# Side-chain swaps in a nanobody against ClpS

The target is the ATP-dependent Clp protease adapter protein ClpS from Nitrosomonas eutropha: MAANNRNPESVIEKGKTRLTPPPLYKVILINDDFTPMDFVVKVLRHFFFMDEEMATRIMLKIHTEGAGICGTYPGDIAATKVQQVNEFSKQNQHPLMCVMEKE

The starting binder is a nanobody: QVQLQESGGGLVQPGGSLRLSCAASGFTLSDYLSYWVRQAPGEGREWVSVITASGGFTYYADSVKGRFTIARDNVKNTLYLLMDSLKSDDTAVYYCAAIRFTGPLGPADLHWGQGTQVTVSS

Co-folded model of the target and the binder:
Amino acid sequence: MAANNRNPESVIEKGKTRLTPPPLYKVILINDDFTPMDFVVKVLRHFFFMDEEMATRIMLKIHTEGAGICGTYPGDIAATKVQQVNEFSKQNQHPLMCVMEKE
Amino acid sequence: QVQLQESGGGLVQPGGSLRLSCAASGFTLSDYLSYWVRQAPGEGREWVSVITASGGFTYYADSVKGRFTIARDNVKNTLYLLMDSLKSDDTAVYYCAAIRFTGPLGPADLHWGQGTQVTVSS
Repeated sequence: MAANNRNPESVIEKGKTRLTPPPLYKVILINDDFTPMDFVVKVLRHFFFMDEEMATRIMLKIHTEGAGICGTYPGDIAATKVQQVNEFSKQNQHPLMCVMEKE
Repeated sequence: QVQLQESGGGLVQPGGSLRLSCAASGFTLSDYLSYWVRQAPGEGREWVSVITASGGFTYYADSVKGRFTIARDNVKNTLYLLMDSLKSDDTAVYYCAAIRFTGPLGPADLHWGQGTQVTVSS
């Protein structure tokens, strides 16, 4: 039985060796009519490091289109962002929801 | 030609169950982030549940967590919302939506359904 099939591309799942780029995830905010617009801007500025102009543009896009991309990150960072935003929203008694989706 | 069409709403007793369906035509639903939104009489829209395009992640509003299940059948090109343990507070028009992004500021490819009424009343 010949075992000549070791090649670097096939080992990404086995050894945590990074032979392909890690997958990226979009982090997305979902619109609702209960969360204040200024709170959404605060979230975009604090957690996604947008300036006031960009945060306002993204907030308005979320409001008009139902959802908007806030940034793109590797999976662990994206998951942390999602958790932090959702917990911050709960602490402030707002239903604002943050989700992630593979790019 | 491009359309989302909800069905399955109706009148149900508290504690009852319903399954909402949202059939997509003219586009492939699995290319889109899909979600359910509801609007009670005289109130704003509230998101209910989200499923990602890949189907790898699902999300629920706290008010429905543990009671509602979002699912998608890619063969039938149909989104579902399974609603259990219904309460009077769940009374609303339920809409499905599908969105695909071209970037943070790029135009979204957004489709909405027409809504289906769910009424939870004794």

Numbering runs sequentially along each chain, not by an antibody scheme. All structures and outcomes here are computed predictions, and real binding may differ.

The nanobody's third binding loop, CDR3, covers target strand residues Ile28 and Ala67 to Ile69, and reaches helical residues Met54, Arg57, Lys61 and Glu65. CDR2 lies along target Met97 to Glu101. In the binder's framework, Arg45 forms a salt bridge with target Asp33, and Trp47 rests against target Ile30 and Met97. Each mutant is made from the running best and compared with it.

## p.Gly106Ser

Binder Gly106, in CDR3, hydrogen-bonds through its backbone to target Lys61. What happens when it becomes serine?

Predicted affinity decreases, and the starting design remains the running best. The mutant cannot be placed reliably on the target, so no contacts are available to explain the loss.

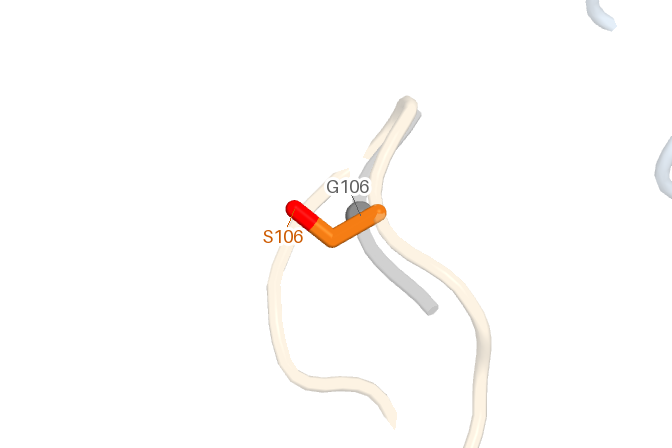
Close-up of p.Gly106Ser, with the old side chain gray and the new one orange; target residues, blue in these close-ups, are too distant to appear here. Each close-up shows one of several predicted models, with close polar atoms joined by dashes; the text follows the consensus of the predictions, so the two can differ.

## p.Leu110Val

Binder Leu110, in CDR3, leans against target Glu65. How does the shorter valine fare?

The swap is predicted to boost binding and joins the running best. Val110 only grazes Glu65, but that target residue gains a contact with binder Ile99 and a hydrogen bond to the backbone of binder Ala108. Farther away, binder Ser54 bonds to the backbone of target Lys102, and binder Lys65 no longer sits near the like-charged target Lys90. A smaller side chain may let the loop settle more comfortably.

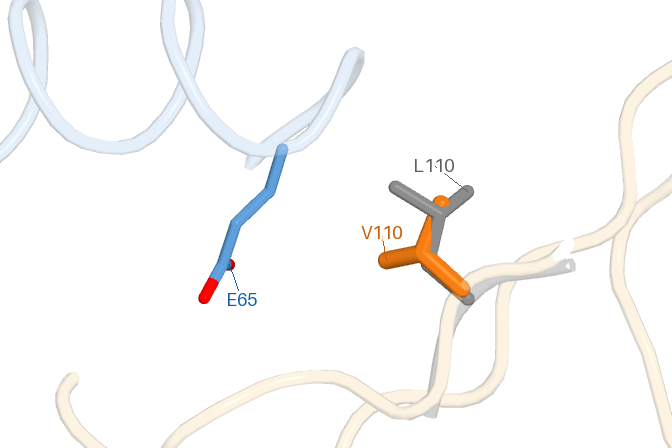
The p.Leu110Val swap beside target Glu65.

## p.Thr52Asn/p.Ala53Arg

In CDR2, binder Thr52 lies against target Glu101, and binder Ala53 makes a backbone hydrogen bond to it. What follows from putting asparagine at 52 and arginine at 53?

Predicted affinity is about the same, and neither swap is kept. Both original interactions survive. Arg53 adds a salt bridge to Glu101 and hydrogen bonds to the backbone of target Lys102 and Glu103, but it also approaches the positive target Lys26. That repulsion, with the loss of binder Ser54's hydrogen bond and binder Val50's contact with target Ile30, may offset the gains.

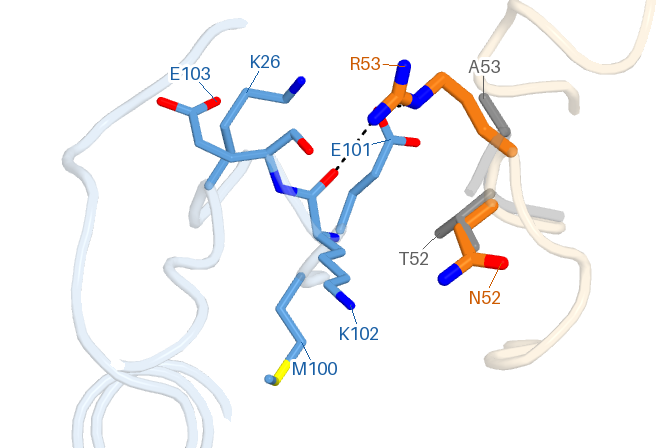
The p.Thr52Asn/p.Ala53Arg pair with target Lys26 and Met100 to Glu103.

## p.Pro107Glu

Binder Pro107, in CDR3, just brushes target Glu65. Does a glutamate here change anything?

Predicted affinity decreases sharply, so proline stays. Glu107 makes only slight contact with target Lys61, which loses its hydrogen bond to binder Gly106. Binder Leu105 parts from target Met54, and binder Ile99 from target Glu65, although binder Tyr35 and Phe101 gain contacts. Proline's rigid ring probably shapes the loop for its neighbors.

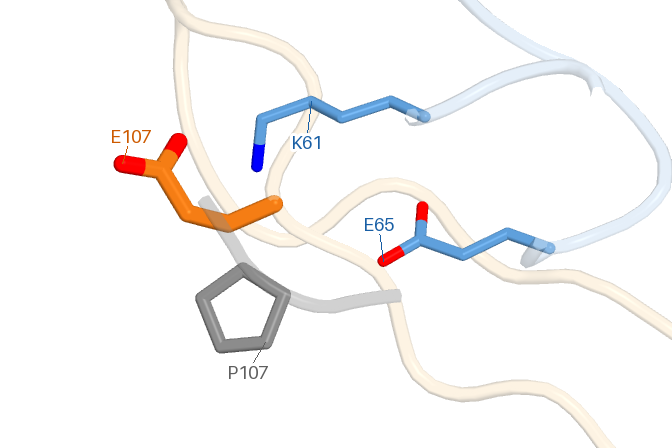
Target Lys61 and Glu65 around p.Pro107Glu.

## p.Thr58Arg

Binder Thr58, in CDR2, has no consistent contact with the target. What does a long, positive arginine do?

The calculation shows no clear preference, and threonine is retained. Arg58 finds no lasting partner either, which may explain the indifference. Added contacts elsewhere, including those of binder Tyr59 with target Met97 and Met100, bring no net benefit.

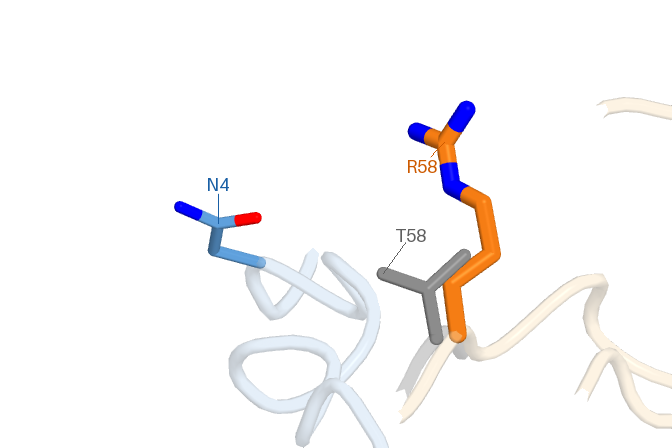
The p.Thr58Arg swap, shown with target Asn4.

## p.Leu105Phe

In the running best, CDR3 residue Leu105 sits against target Met54. How is an aromatic ring received there?

Modelled binding is essentially unchanged, so leucine remains. Phe105 spreads across target Met54, Arg57 and Ile58. Other contacts come and go, with binder Ser54 losing its hydrogen bond and binder Ile99 leaving target Glu65. This patch appears to accept either hydrophobic side chain without rewarding the larger one.

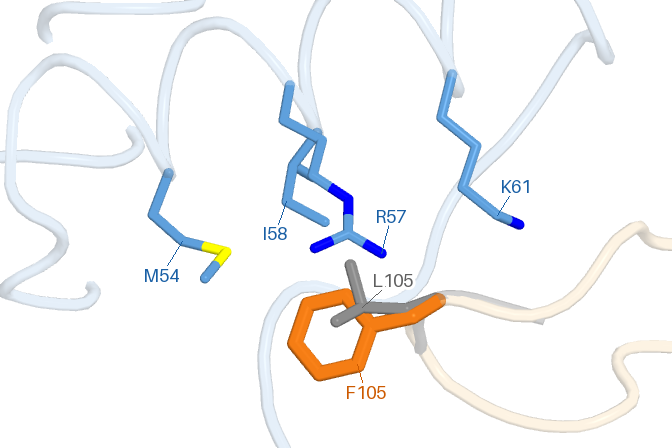
The p.Leu105Phe swap among target Met54, Arg57, Ile58 and Lys61.

## p.Gly103Tyr

Binder Gly103, in CDR3, skims target Lys61 and Ile69. What is the effect of a bulky tyrosine?

This mutant is disfavored by the calculation and set aside. Tyr103 manages only a glancing contact with Lys61, while binder Arg45, Tyr59 and Leu105 gain contacts. The contacts do not account for the decline; perhaps the loop needs glycine's small size or flexibility here.

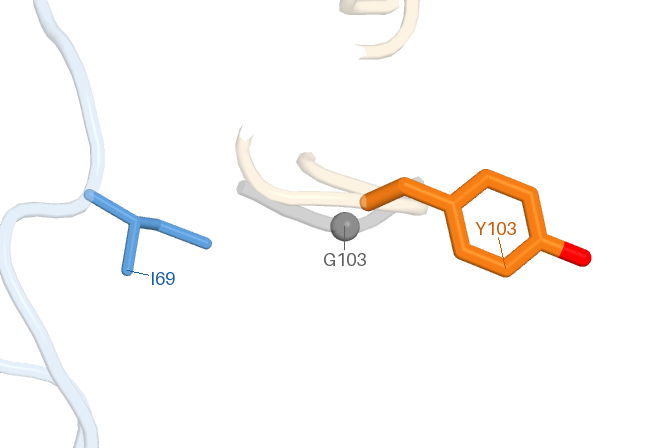
Target Ile69 near p.Gly103Tyr.

## p.Ile99Val

Binder Ile99, in CDR3, presses against target Glu65 and Ala67. Does trimming one carbon matter?

The swap is predicted to diminish binding and is dropped. Val99 no longer reaches Glu65 and scarcely meets Ala67, and contacts shift elsewhere too. Isoleucine's extra reach probably helps fill the space against this part of the target.

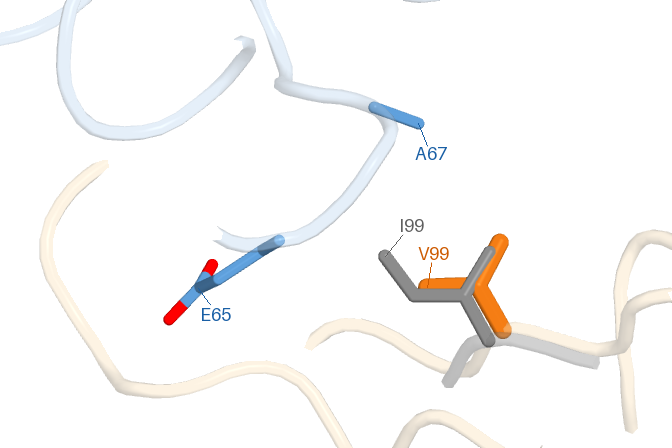
The p.Ile99Val swap with target Glu65 and Ala67.

## p.Phe57Tyr

Binder Phe57, in CDR2, is now in light contact with target Tyr25 and Met100. What comes of adding a hydroxyl to its ring?

Predicted affinity probably decreases, and phenylalanine stays. Tyr57 touches the same residues just as lightly and gains no hydrogen bond. Among other shifts, binder Val50 leaves target Ile30 and binder Ile99 leaves target Glu65. An unpartnered hydroxyl could carry a cost, but the contacts offer no firm explanation.

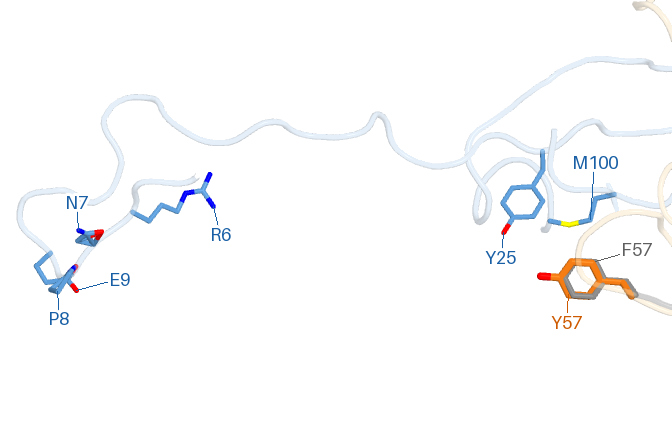
The p.Phe57Tyr swap with target Tyr25, Met100 and Arg6 to Glu9.

## p.Pro104Ile

Binder Pro104, in CDR3, rests on target Ile69. How does isoleucine compare?

Predicted affinity increases, and the swap joins Val110 in the running best. Ile104 keeps the Ile69 contact and also reaches target Ile58, although binder Ile99 loses touch with target Glu65. Bridging two hydrophobic residues, one on a strand and one on a helix, plausibly buries more nonpolar surface in this design.

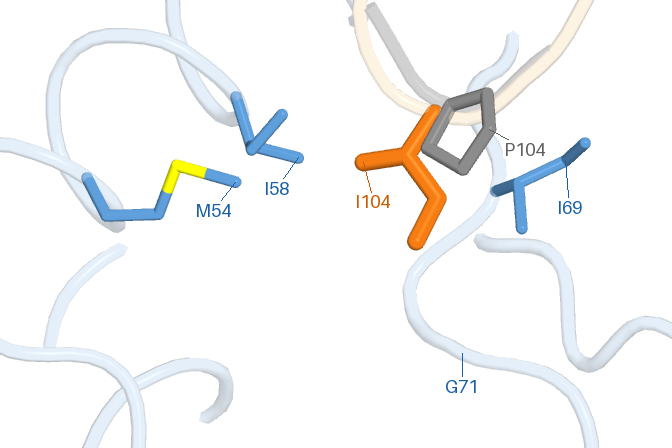
Target Met54, Ile58, Ile69 and Gly71 around p.Pro104Ile.

## p.Tyr35Asn/p.Ser54Trp

Binder Tyr35, in CDR1, hydrogen-bonds to the backbone of target Gly66, while binder Ser54, in CDR2, has no stable target contact at this stage. What happens when the first shrinks to asparagine and the second grows to tryptophan?

The pair is favored by the calculation, and both swaps are carried forward. Neither new residue holds a steady contact with the target. Instead, binder Leu33 settles onto target Ile28 and Ile30, and binder Ala53 onto target Glu101, while binder Ile99 leaves target Ala67. The gain may come from this indirect refitting, and it cannot be assigned to either swap alone.

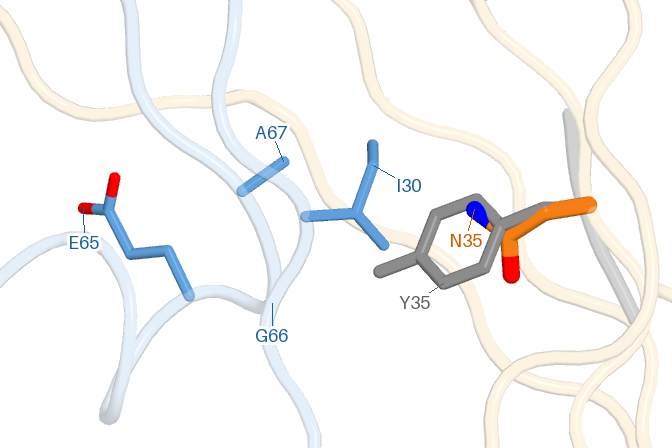
The p.Tyr35Asn swap with target Ile30, Glu65, Gly66 and Ala67.

## p.Gly106Asp

The backbone of binder Gly106 still bonds to target Lys61. What does a negative charge do at this CDR3 position?

Predicted affinity holds roughly level, and glycine is kept. Asp106 preserves the backbone bond but forms no salt bridge. Binder Leu105 gains target Ile58, while binder Leu33 loses target Ile30. The position evidently can take a side chain in this background, so serine's earlier result does not imply a strict need for glycine.

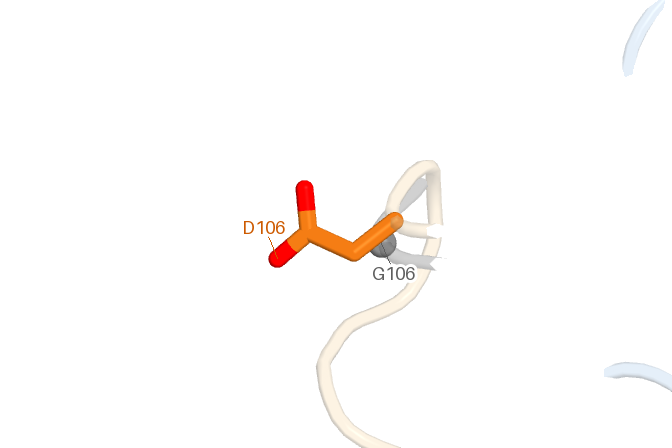
Close-up of p.Gly106Asp, with no target residue near enough to draw.

## p.Thr52Ile

Binder Thr52, in CDR2, remains against target Glu101. How does isoleucine, also branched but nonpolar, perform?

It is predicted to diminish binding greatly and is not kept. No dependable bound arrangement emerges, so any reason is tentative. Since asparagine is tolerated here, at least alongside binder Arg53, the spot beside the charged glutamate may prefer a compact polar side chain.

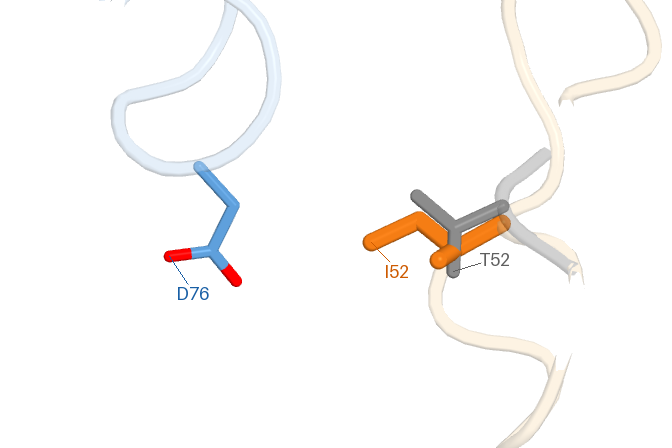
The p.Thr52Ile swap with target Asp76, the old binder laid onto the new pose.

## p.Ile104Pro

Binder Ile104, in CDR3, spans target Ile58 and Ile69. What happens if proline returns, now that binder Asn35 and Trp54 are present?

Computed affinity hardly changes, and isoleucine stays. Pro104 contacts only Ile69, and binder Leu105 loses target Met54. These losses do not explain an even result. Isoleucine's earlier advantage may depend on the rest of the binder.

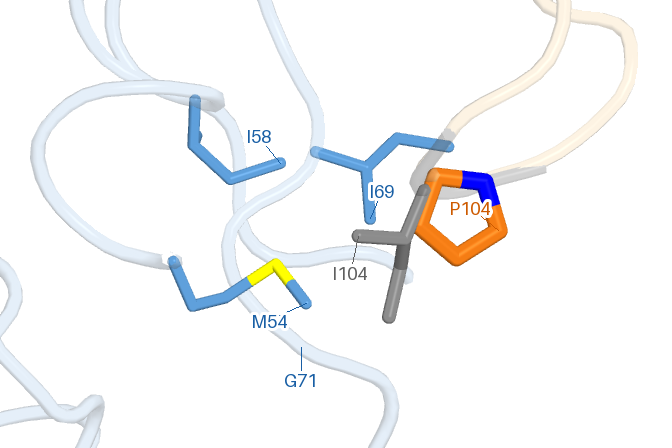
The p.Ile104Pro swap with target Met54, Ile58, Ile69 and Gly71.

## The final design

The overall best carries p.Tyr35Asn/p.Ser54Trp/p.Pro104Ile/p.Leu110Val: QVQLQESGGGLVQPGGSLRLSCAASGFTLSDYLSNWVRQAPGEGREWVSVITAWGGFTYYADSVKGRFTIARDNVKNTLYLLMDSLKSDDTAVYYCAAIRFTGILGPADVHWGQGTQVTVSS

Its predicted affinity is far higher than the starting nanobody's, and its interface is modelled with confidence.

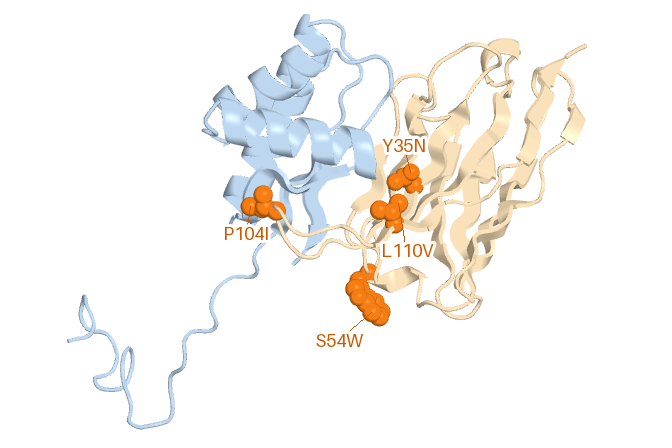
The final complex, with the target pale blue, the binder pale orange and the side chains that differ from the start as orange spheres.

## What ClpS wants from a binder

The predictions favor hydrophobic side chains over the target's strands and neighboring helix. Binder Leu33, Trp47, Val50 and Phe101 together cover target Ile28, Ile30, Ile69 and Met97, while binder Phe57 and Tyr59 lie by target Tyr25, Val99 and Met100. In CDR3, isoleucine is preferred to valine at 99 and matches or beats proline at 104. Leucine or phenylalanine serves at 105, and valine is preferred to leucine at 110. Binder Asn35 and Trp54 are favored as a pair, without steady contacts of their own.

Polar links surround these patches, many through backbone atoms: binder Arg45 to target Asp33, binder Ala53 to target Glu101, binder Gly106 to target Lys61, and binder Ala108 to target Glu65. Mutants adding charge at binder positions 53, 58 or 106 bring no predicted gain.

The calculations favor keeping a small polar residue at binder position 52, glycine at 103 and proline at 107. They weigh most heavily against binder Ile52 and Glu107, and also against Ser106, Tyr103, Val99 and probably Tyr57.